The starting design was a 63-residue minibinder, with three helices and a short strand, set against the glycerol operon regulatory protein.

Target sequence: MGEKVTAGAALPAGVKSSERTLDVLELLAQSPEPLTMTEISRRLSVPKSSLHKLLGTLERRGWVQTDELTHTRYRVGLRALRAGTSFVDADEVVRLTDPILTALSGQFEEATHLGRLDGAEVVYLAKRESTHPLRMFSAVGRRLPAHATAMGKAMLATMDAAEIESLLGTDLAVLTQRTIRSLEELHEDLALTRERGYGIDDEESADMMRAVAVSLPVDGTHNAISLSAPSARLPREMLPDVASAITAAIDRVVPAP

Starting binder sequence: SKEELYKELSDYLFNNYGIDFDFRKFKSKEELLFDLMIIAKFLYKNGSKEMYKIALILYFSVR

Folding the sequences together gives this model.
Amino acid sequence: MGEKVTAGAALPAGVKSSERTLDVLELLAQSPEPLTMTEISRRLSVPKSSLHKLLGTLERRGWVQTDELTHTRYRVGLRALRAGTSFVDADEVVRLTDPILTALSGQFEEATHLGRLDGAEVVYLAKRESTHPLRMFSAVGRRLPAHATAMGKAMLATMDAAEIESLLGTDLAVLTQRTIRSLEELHEDLALTRERGYGIDDEESADMMRAVAVSLPVDGTHNAISLSAPSARLPREMLPDVASAITAAIDRVVPAP
Amino acid sequence: SKEELYKELSDYLFNNYGIDFDFRKFKSKEELLFDLMIIAKFLYKNGSKEMYKIALILYFSVR
Repeated sequence: MGEKVTAGAALPAGVKSSERTLDVLELLAQSPEPLTMTEISRRLSVPKSSLHKLLGTLERRGWVQTDELTHTRYRVGLRALRAGTSFVDADEVVRLTDPILTALSGQFEEATHLGRLDGAEVVYLAKRESTHPLRMFSAVGRRLPAHATAMGKAMLATMDAAEIESLLGTDLAVLTQRTIRSLEELHEDLALTRERGYGIDDEESADMMRAVAVSLPVDGTHNAISLSAPSARLPREMLPDVASAITAAIDRVVPAP
Repeated sequence: SKEELYKELSDYLFNNYGIDFDFRKFKSKEELLFDLMIIAKFLYKNGSKEMYKIALILYFSVR
């Protein structure tokens, strides 16, 4: 008796219109450009007739909006902004780590992030931009596979093997030619991560980009701080010193138990 | 125009690799040249021939 694998579905049977609403909002939030109804229909496999009513409702309520020129391309509307920002405004870890990100960004002039483990993914909760022209794209609320990111690996390294396997399953998403593709490979990487005390993303989540991350010693949730840059600006020999700076910044803000 | 080439290169990098190149944000000519060379080297190995040429055109236009 095999267990049904259901990507993106709620555990109990969901309300179809509610699930479609969430799918549309998530798709639009992830898209760099506004999408037409045809594009949304194709991406979500939802009939245009159903989408027409759904998008009309979302637009009336301000959760999506259309372009002024043609009114044919949809993006997330202003109403959604408060829903998203209310989470980060209330989060204690975000507030606690804000000076860490500021200090590291000032020191290194490269992008820094706070991330949290949520299931098999890292959710980006806060950031400071690199001052350089070339940088990794990131956005608060963006999700990336935990096994492919420095932050994810730093947090996974604090867990035992059974817990890791339960969380990730066996089907590891592949983002680049360097992405870890098996649990065996991941456990080998995590053993090294534990030994050195920080996670490394060596072009595994995005081509051209390297990151280093240190997990936060806070209870309740798994969080990490990272610094990322093009590999050419963050050579491997710098990583121990950057990790040490991240650890020191954490230690100044989060006292040892 | 030069600005059109920058935008074309920036859009290509974002759409294909998720990489942000903000050609208006630099502190010095040397910083921009360094990042353009990173882009050119990457595109030579992995990207489109057209975008590689654009990166080089932009590089030498700053120099």

The binder lay along a target strand, with its Gly18, Asp20 and Asp22 making backbone hydrogen bonds to target Phe137, Arg135 and Pro133, respectively. Both aspartates also formed salt bridges with that arginine. Binder Phe21, Phe26 and Leu32 gathered around target Pro133, while binder Ile19, Phe21, Asp35, Ile38 and Ile39 surrounded target Leu134. Farther along the binder's second helix, Phe42 rested against target Asp207 and Met208.

All structures and outcomes here were computed, and none was measured in an assay. Each mutant was built on the best design so far, called the current lead, and compared with it.

In terms of predicted binding, Phe60→Glu was an improvement over the starting design. This position in the binder's third helix had no steady contact with the target before or after, so the contacts did not explain the gain from trading an aromatic ring for a charge. The mutant became the current lead.

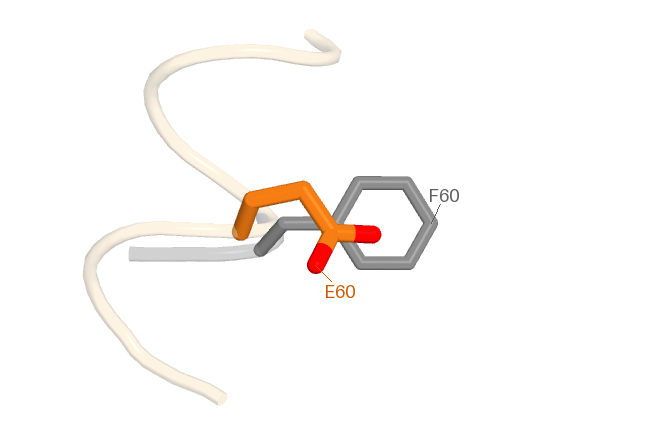
Binder Phe60→Glu, with the old side chain in gray and the new in orange; target residues, blue in close-ups, are here too distant to be drawn. Dashes in these pictures mark polar contacts in a single prediction; the description keeps to bonds found in a majority of the models.

The computed binding call for Leu32→Trp + Phe42→Met was a large loss. Both changes lay in the second helix. Trp32 still met target Pro133, while Met42 kept the phenylalanine's contact with target Met208 but not with Asp207. Binder Ile19 also came away from target Leu134 and Met209, and binder Phe26 from target Pro133. Crowding by the tryptophan or removal of the ring at 42 could have been responsible, but neither change was tried alone. Both were discarded.

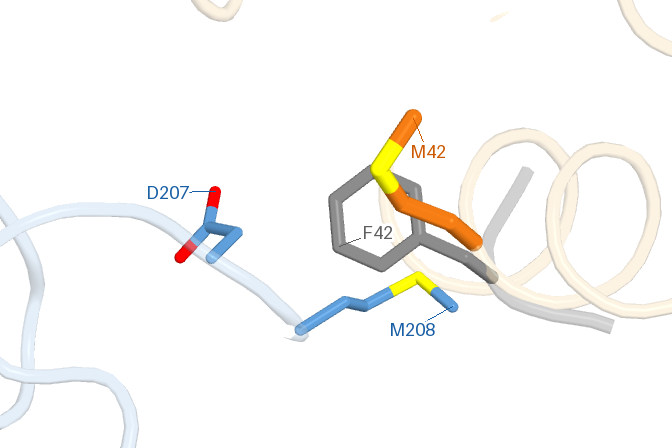
Binder Phe42→Met beside target Asp207 and Met208.

Given Phe26→Tyr + Asn46→Gln, predicted binding rose. In the binder's loop, Tyr26 lay against target Pro133 as the phenylalanine had. In the second helix, Gln46 made a hydrogen bond to target Asp207, where the shorter asparagine had no steady partner. Packing shifted too, with binder Ile19 exchanging target Leu134 and Met209 for Met136. The new hydrogen bond may have helped, but the credit could not be divided. Both changes were carried forward.

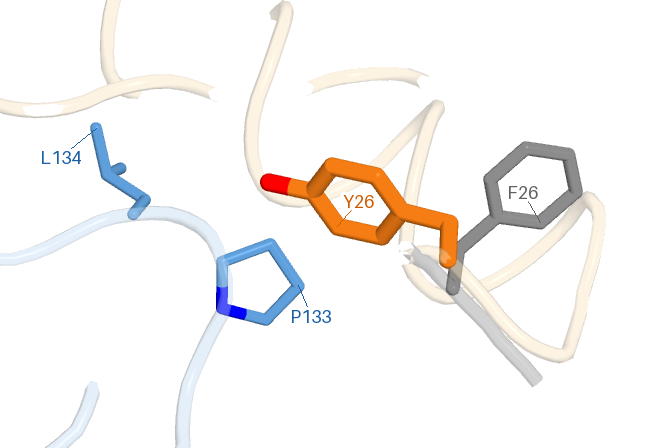
Binder Phe26→Tyr near target Pro133 and Leu134, with the old binder laid onto the new pose.

With Asp20→Ile present, the binder's modelled hold on the target tightened. This strand residue gave up its salt bridge to target Arg135, but kept its backbone hydrogen bond and packing there and added contact with target Phe137. Binder Asp22, meanwhile, formed a salt bridge with the arginine. Isoleucine favors strand geometry, and it plausibly suited the nonpolar surface offered by the phenyl ring and the arginine's aliphatic stem. The change joined the current lead.

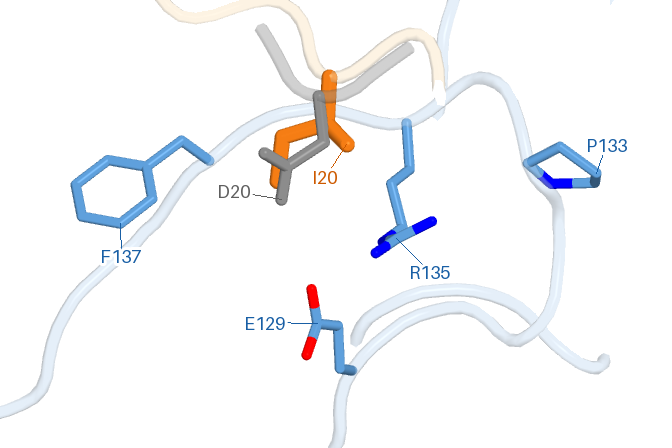
Binder Asp20→Ile with target Glu129, Pro133, Arg135 and Phe137.

Predicted affinity for the Ile38→Leu mutant stayed about the same. From the second helix, isoleucine had touched both target Leu134 and Ala232, whereas leucine reached only Ala232. Other binder side chains still covered Leu134, which may have made this one contact dispensable. The current lead kept Ile38.

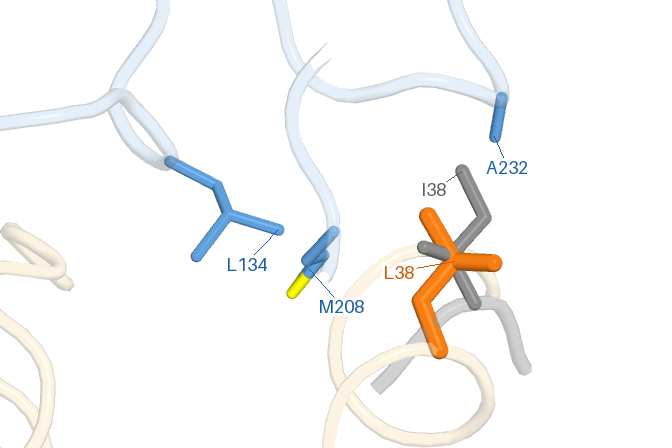
Binder Ile38→Leu among target Leu134, Met208 and Ala232.

For predicted binding, Ile19→Gln + Tyr26→Val was a large step backward. Gln19, on the strand, remained against target Met136 and Met208, and Val26 against target Pro133. Binder Asp22 lost its salt bridge to target Arg135, and new contacts from the second helix to target His132 and Arg233 did not rescue the mutant. A polar amide between two methionines was a likely cost, although the valine could also have contributed. Neither change was kept.

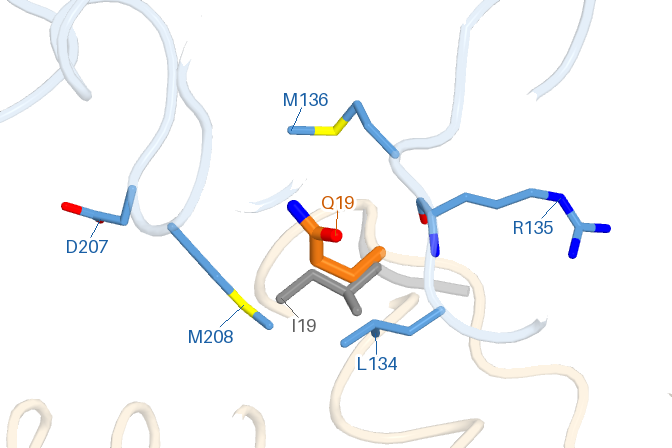
Binder Ile19→Gln with target Leu134, Arg135, Met136, Asp207 and Met208.

The computed call for Tyr12→Phe was essentially no change in binding. The residue sat in the first helix and had no lasting contact with the target, with or without its hydroxyl, which was consistent with the level result. Tyr12 stayed.

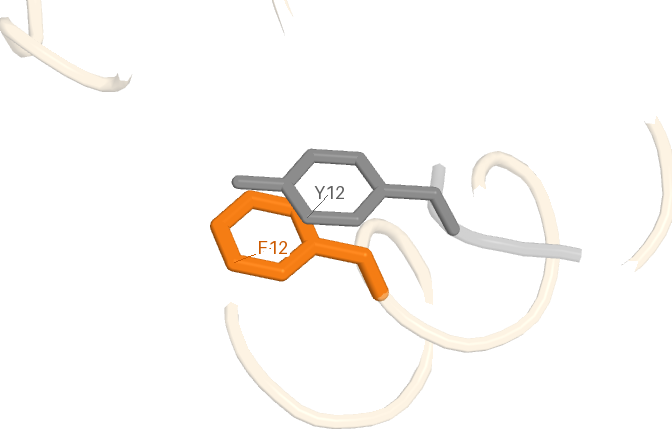
Binder Tyr12→Phe, with no target residue near enough to be drawn.

Modelled binding stayed roughly level with Tyr26→Ala. The alanine only grazed target Pro133, and binder Asp22 and Lys25 stopped packing against that proline, with Asp22 also losing its salt bridge. In exchange, binder Phe21 reached Pro133, and binder Lys27 and Glu31 made hydrogen bonds to target Thr131 and His132. The ring at 26 thus seemed dispensable, which cast more suspicion on Gln19 in the earlier pair. The alanine was not adopted.

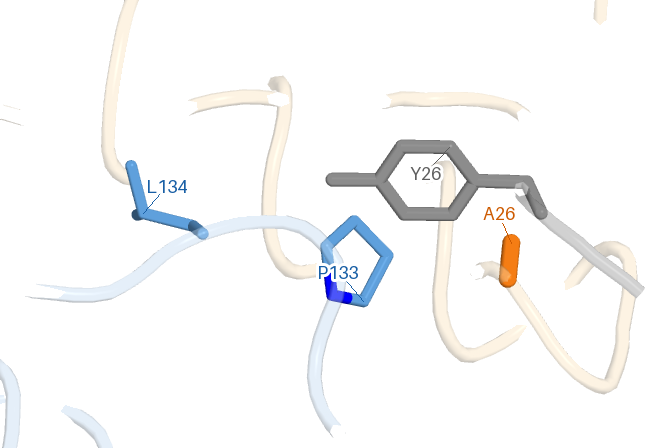
Binder Tyr26→Ala next to target Pro133 and Leu134.

With Ile39→Leu in place, the binder's predicted grip held about steady. The leucine, in the second helix, preserved the contact with target Leu134 and added one with Met208, while neighboring binder Ile38 lost touch with Leu134. This looked like a redistribution of hydrophobic packing without net benefit, and the current lead was unchanged.

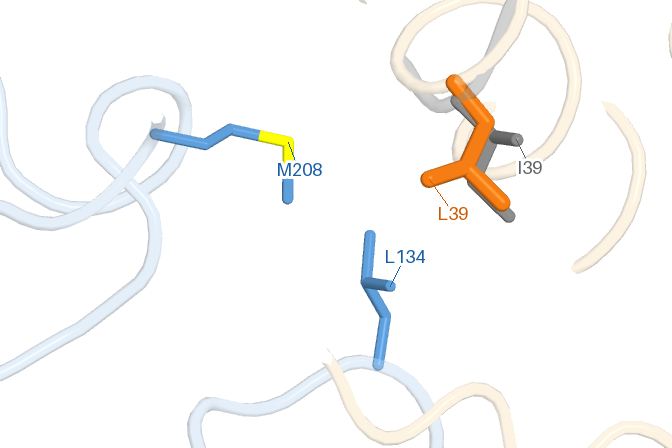
Binder Ile39→Leu with target Leu134 and Met208.

Predicted affinity for the Tyr26→Met + Ile39→Leu mutant went down. Leu39 still lay against target Leu134, but Met26 hardly reached target Pro133, and binder Asp22 lost its packing there and its salt bridge to target Arg135. Since Leu39 alone had been tolerated, the methionine or the combination was the likely cause. The same contacts had faded harmlessly with Ala26, however, so they did not explain the drop. The pair was set aside.

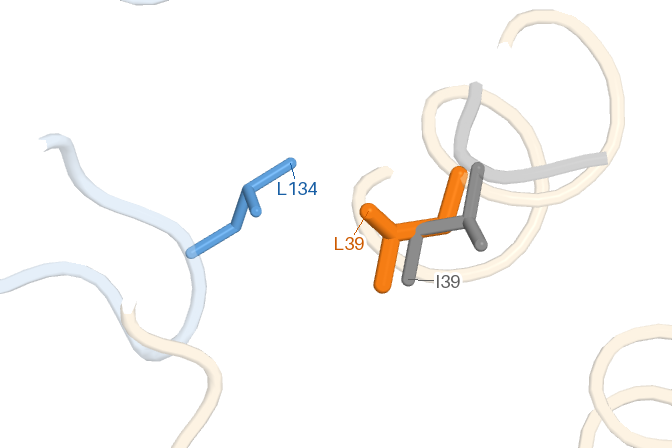
Binder Ile39→Leu, one of the paired changes, beside target Leu134.

In terms of expected binding, Lys25→Asn was neither a gain nor a loss. The loop lysine had leaned on target Pro133 while holding its positive charge near target Arg135. Asparagine removed that like-charge pairing but scarcely met the proline, and the salt bridge from binder Asp22 to Arg135 disappeared. These effects may have cancelled, or each may have been small. Lys25 was retained.

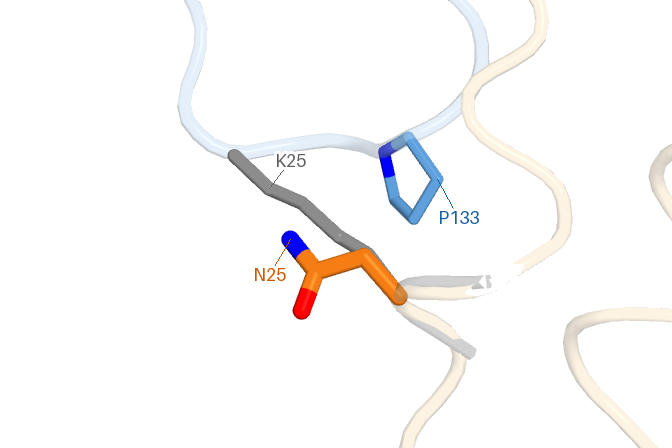
Binder Lys25→Asn near target Pro133.

The binding prediction for Ile38→Val showed no real change. The smaller side chain kept its contact with target Ala232 and lost the one with Leu134, just as leucine had. Position 38 appeared to tolerate some variation in aliphatic size and shape, but the valine was not carried forward.

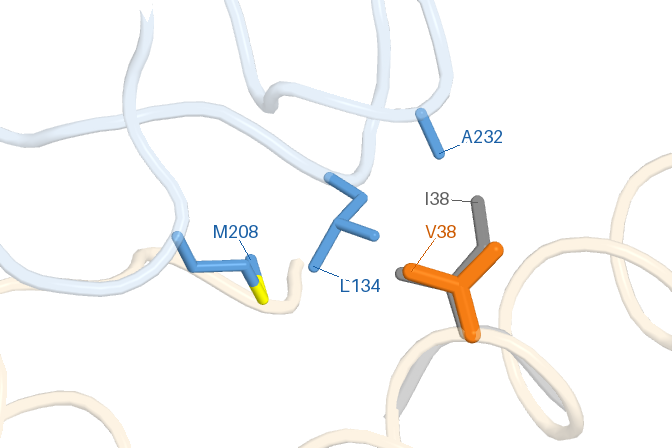
Binder Ile38→Val with target Leu134, Met208 and Ala232.

Given Ile20→Trp, computed binding dropped. Tryptophan preserved the backbone hydrogen bond to target Arg135 and the packing against Arg135 and Phe137. Next to it, however, binder Ile19 lost target Met208, even as binder Lys45 and Gln46 gained polar contacts with target Asp207. The bulky indole may have disturbed the seating of the strand, suggesting that hydrophobicity alone was not enough at this position. Ile20 stayed.

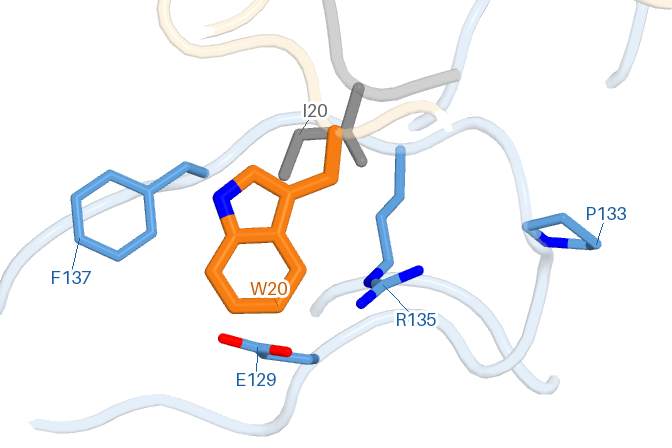
Binder Ile20→Trp with target Glu129, Pro133, Arg135 and Phe137.

With Ile39→Arg present, the binder's modelled hold loosened. Arginine still touched target Leu134, but binder Ile38 lost both target Leu134 and Ala232, and binder Ile19 shifted from target Met208 to Leu134. Because leucine had been tolerated here, a reasonable reading was that a long, charged side chain disrupted the hydrophobic cluster. The change was rejected.

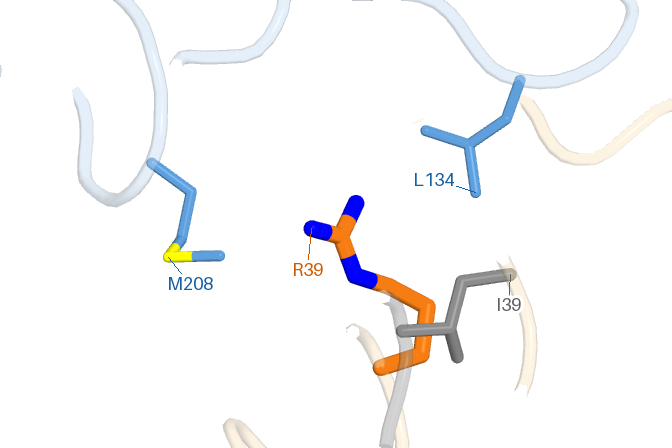
Binder Ile39→Arg beside target Leu134 and Met208.

Predicted affinity for the Gly18→Gln mutant remained much the same. This loop position kept its backbone hydrogen bond to target Phe137, and the new side chain added a hydrogen bond to target Arg142. Such bonds compete with water, which may be why the extra contact brought no clear benefit. The current lead kept its glycine.

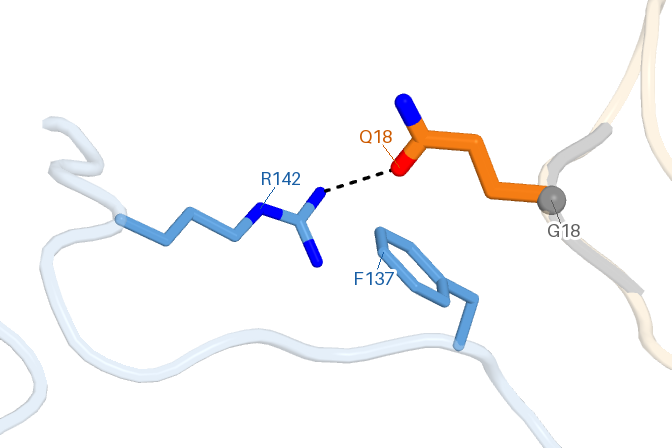
Binder Gly18→Gln with target Phe137 and Arg142.

In predicted binding, Asp35→Phe was a large step back from the current lead. The aspartate, in the second helix, had rested against target Leu134. Phenylalanine touched both Leu134 and Pro133, while binder Tyr26 lost its contact with that proline. The ring may have crowded the site. It also removed a carboxylate that, in the starting design, had bonded to the backbone of target Leu134 and paired with target Arg233, although neither interaction was steady in the current lead. Asp35 was kept.

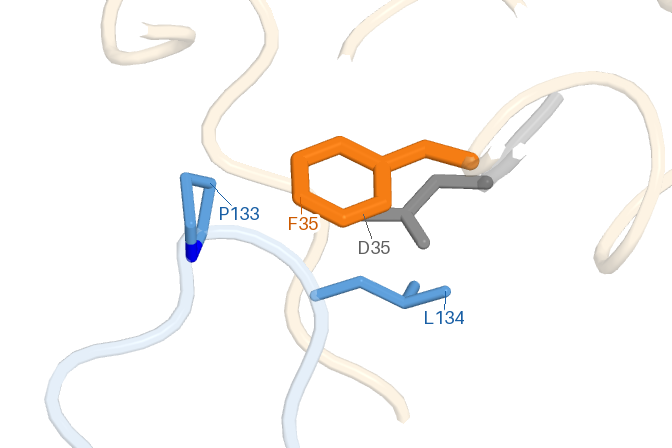
Binder Asp35→Phe against target Pro133 and Leu134.

The computed binding call for Lys25→Ser + Ile38→Val was no appreciable change. Like asparagine before it, Ser25 removed the positive charge near target Arg135 and only brushed target Pro133, and binder Asp22 again lost its salt bridge. Val38 this time held both target Leu134 and Ala232. The result agreed with the tolerance seen at each position separately, and neither change was adopted.

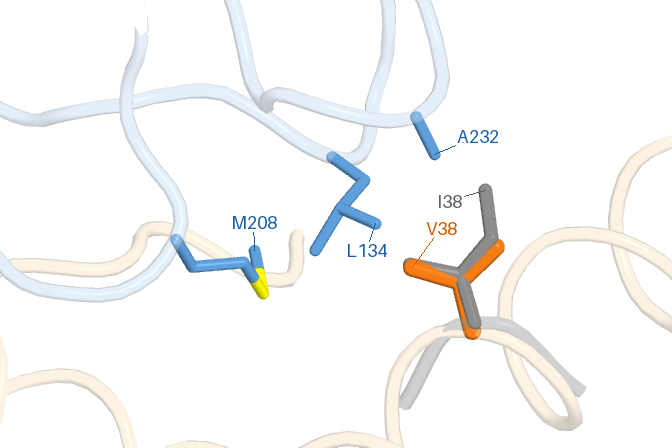
Binder Ile38→Val, one of the paired changes, with target Leu134, Met208 and Ala232.

The best design overall carried Phe60→Glu + Phe26→Tyr + Asn46→Gln + Asp20→Ile. Its predicted binding was far better than that of the starting design, and its interface was modelled with confidence.

Final binder sequence: SKEELYKELSDYLFNNYGIIFDFRKYKSKEELLFDLMIIAKFLYKQGSKEMYKIALILYESVR

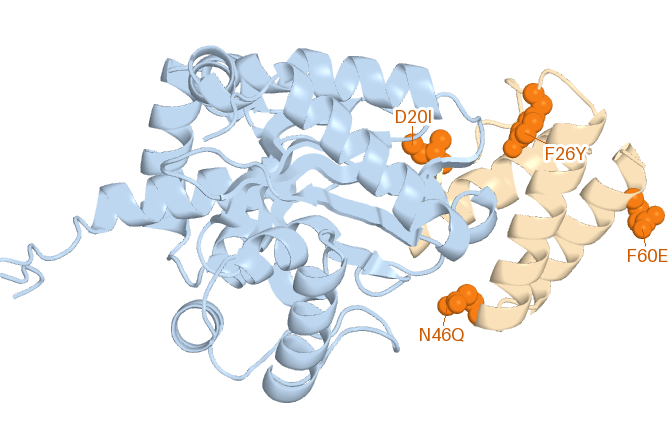
The whole final complex, with the target in pale blue, the binder in pale orange and the side chains that differ from the start as orange spheres.

Taken together, the predictions favored a binder that paired its backbone at positions 18, 20 and 22 with the target stretch from Pro133 to Phe137, and supported that pairing with compact hydrophobic side chains. The clearest preference was at binder position 20, where isoleucine against target Arg135 and Phe137 did better than aspartate or tryptophan. Around target Leu134, the predictions favored aspartate over phenylalanine at binder position 35 and isoleucine or leucine at 39, while 38 accepted isoleucine, leucine or valine. Binder Ile19, against target Met136 and Met208, and binder Phe42, against target Asp207 and Met208, also appeared worth keeping, though that evidence came only from paired changes.

Binder Tyr26 and Gln46 were favored as a pair, yet alanine could replace the tyrosine, and the glutamine's hydrogen bond did not persist in the final complex. Binder Glu60 helped for reasons the contacts did not reveal. Binder positions 18 and 25 tolerated the polar replacements tried, and the salt bridge from Asp22 to target Arg135 could be lost without a predicted penalty. The predictions argued against a bulky aromatic at binder position 20 or 35 and arginine at 39, and, less certainly, against glutamine at 19, methionine at 26, and tryptophan at 32 or methionine at 42.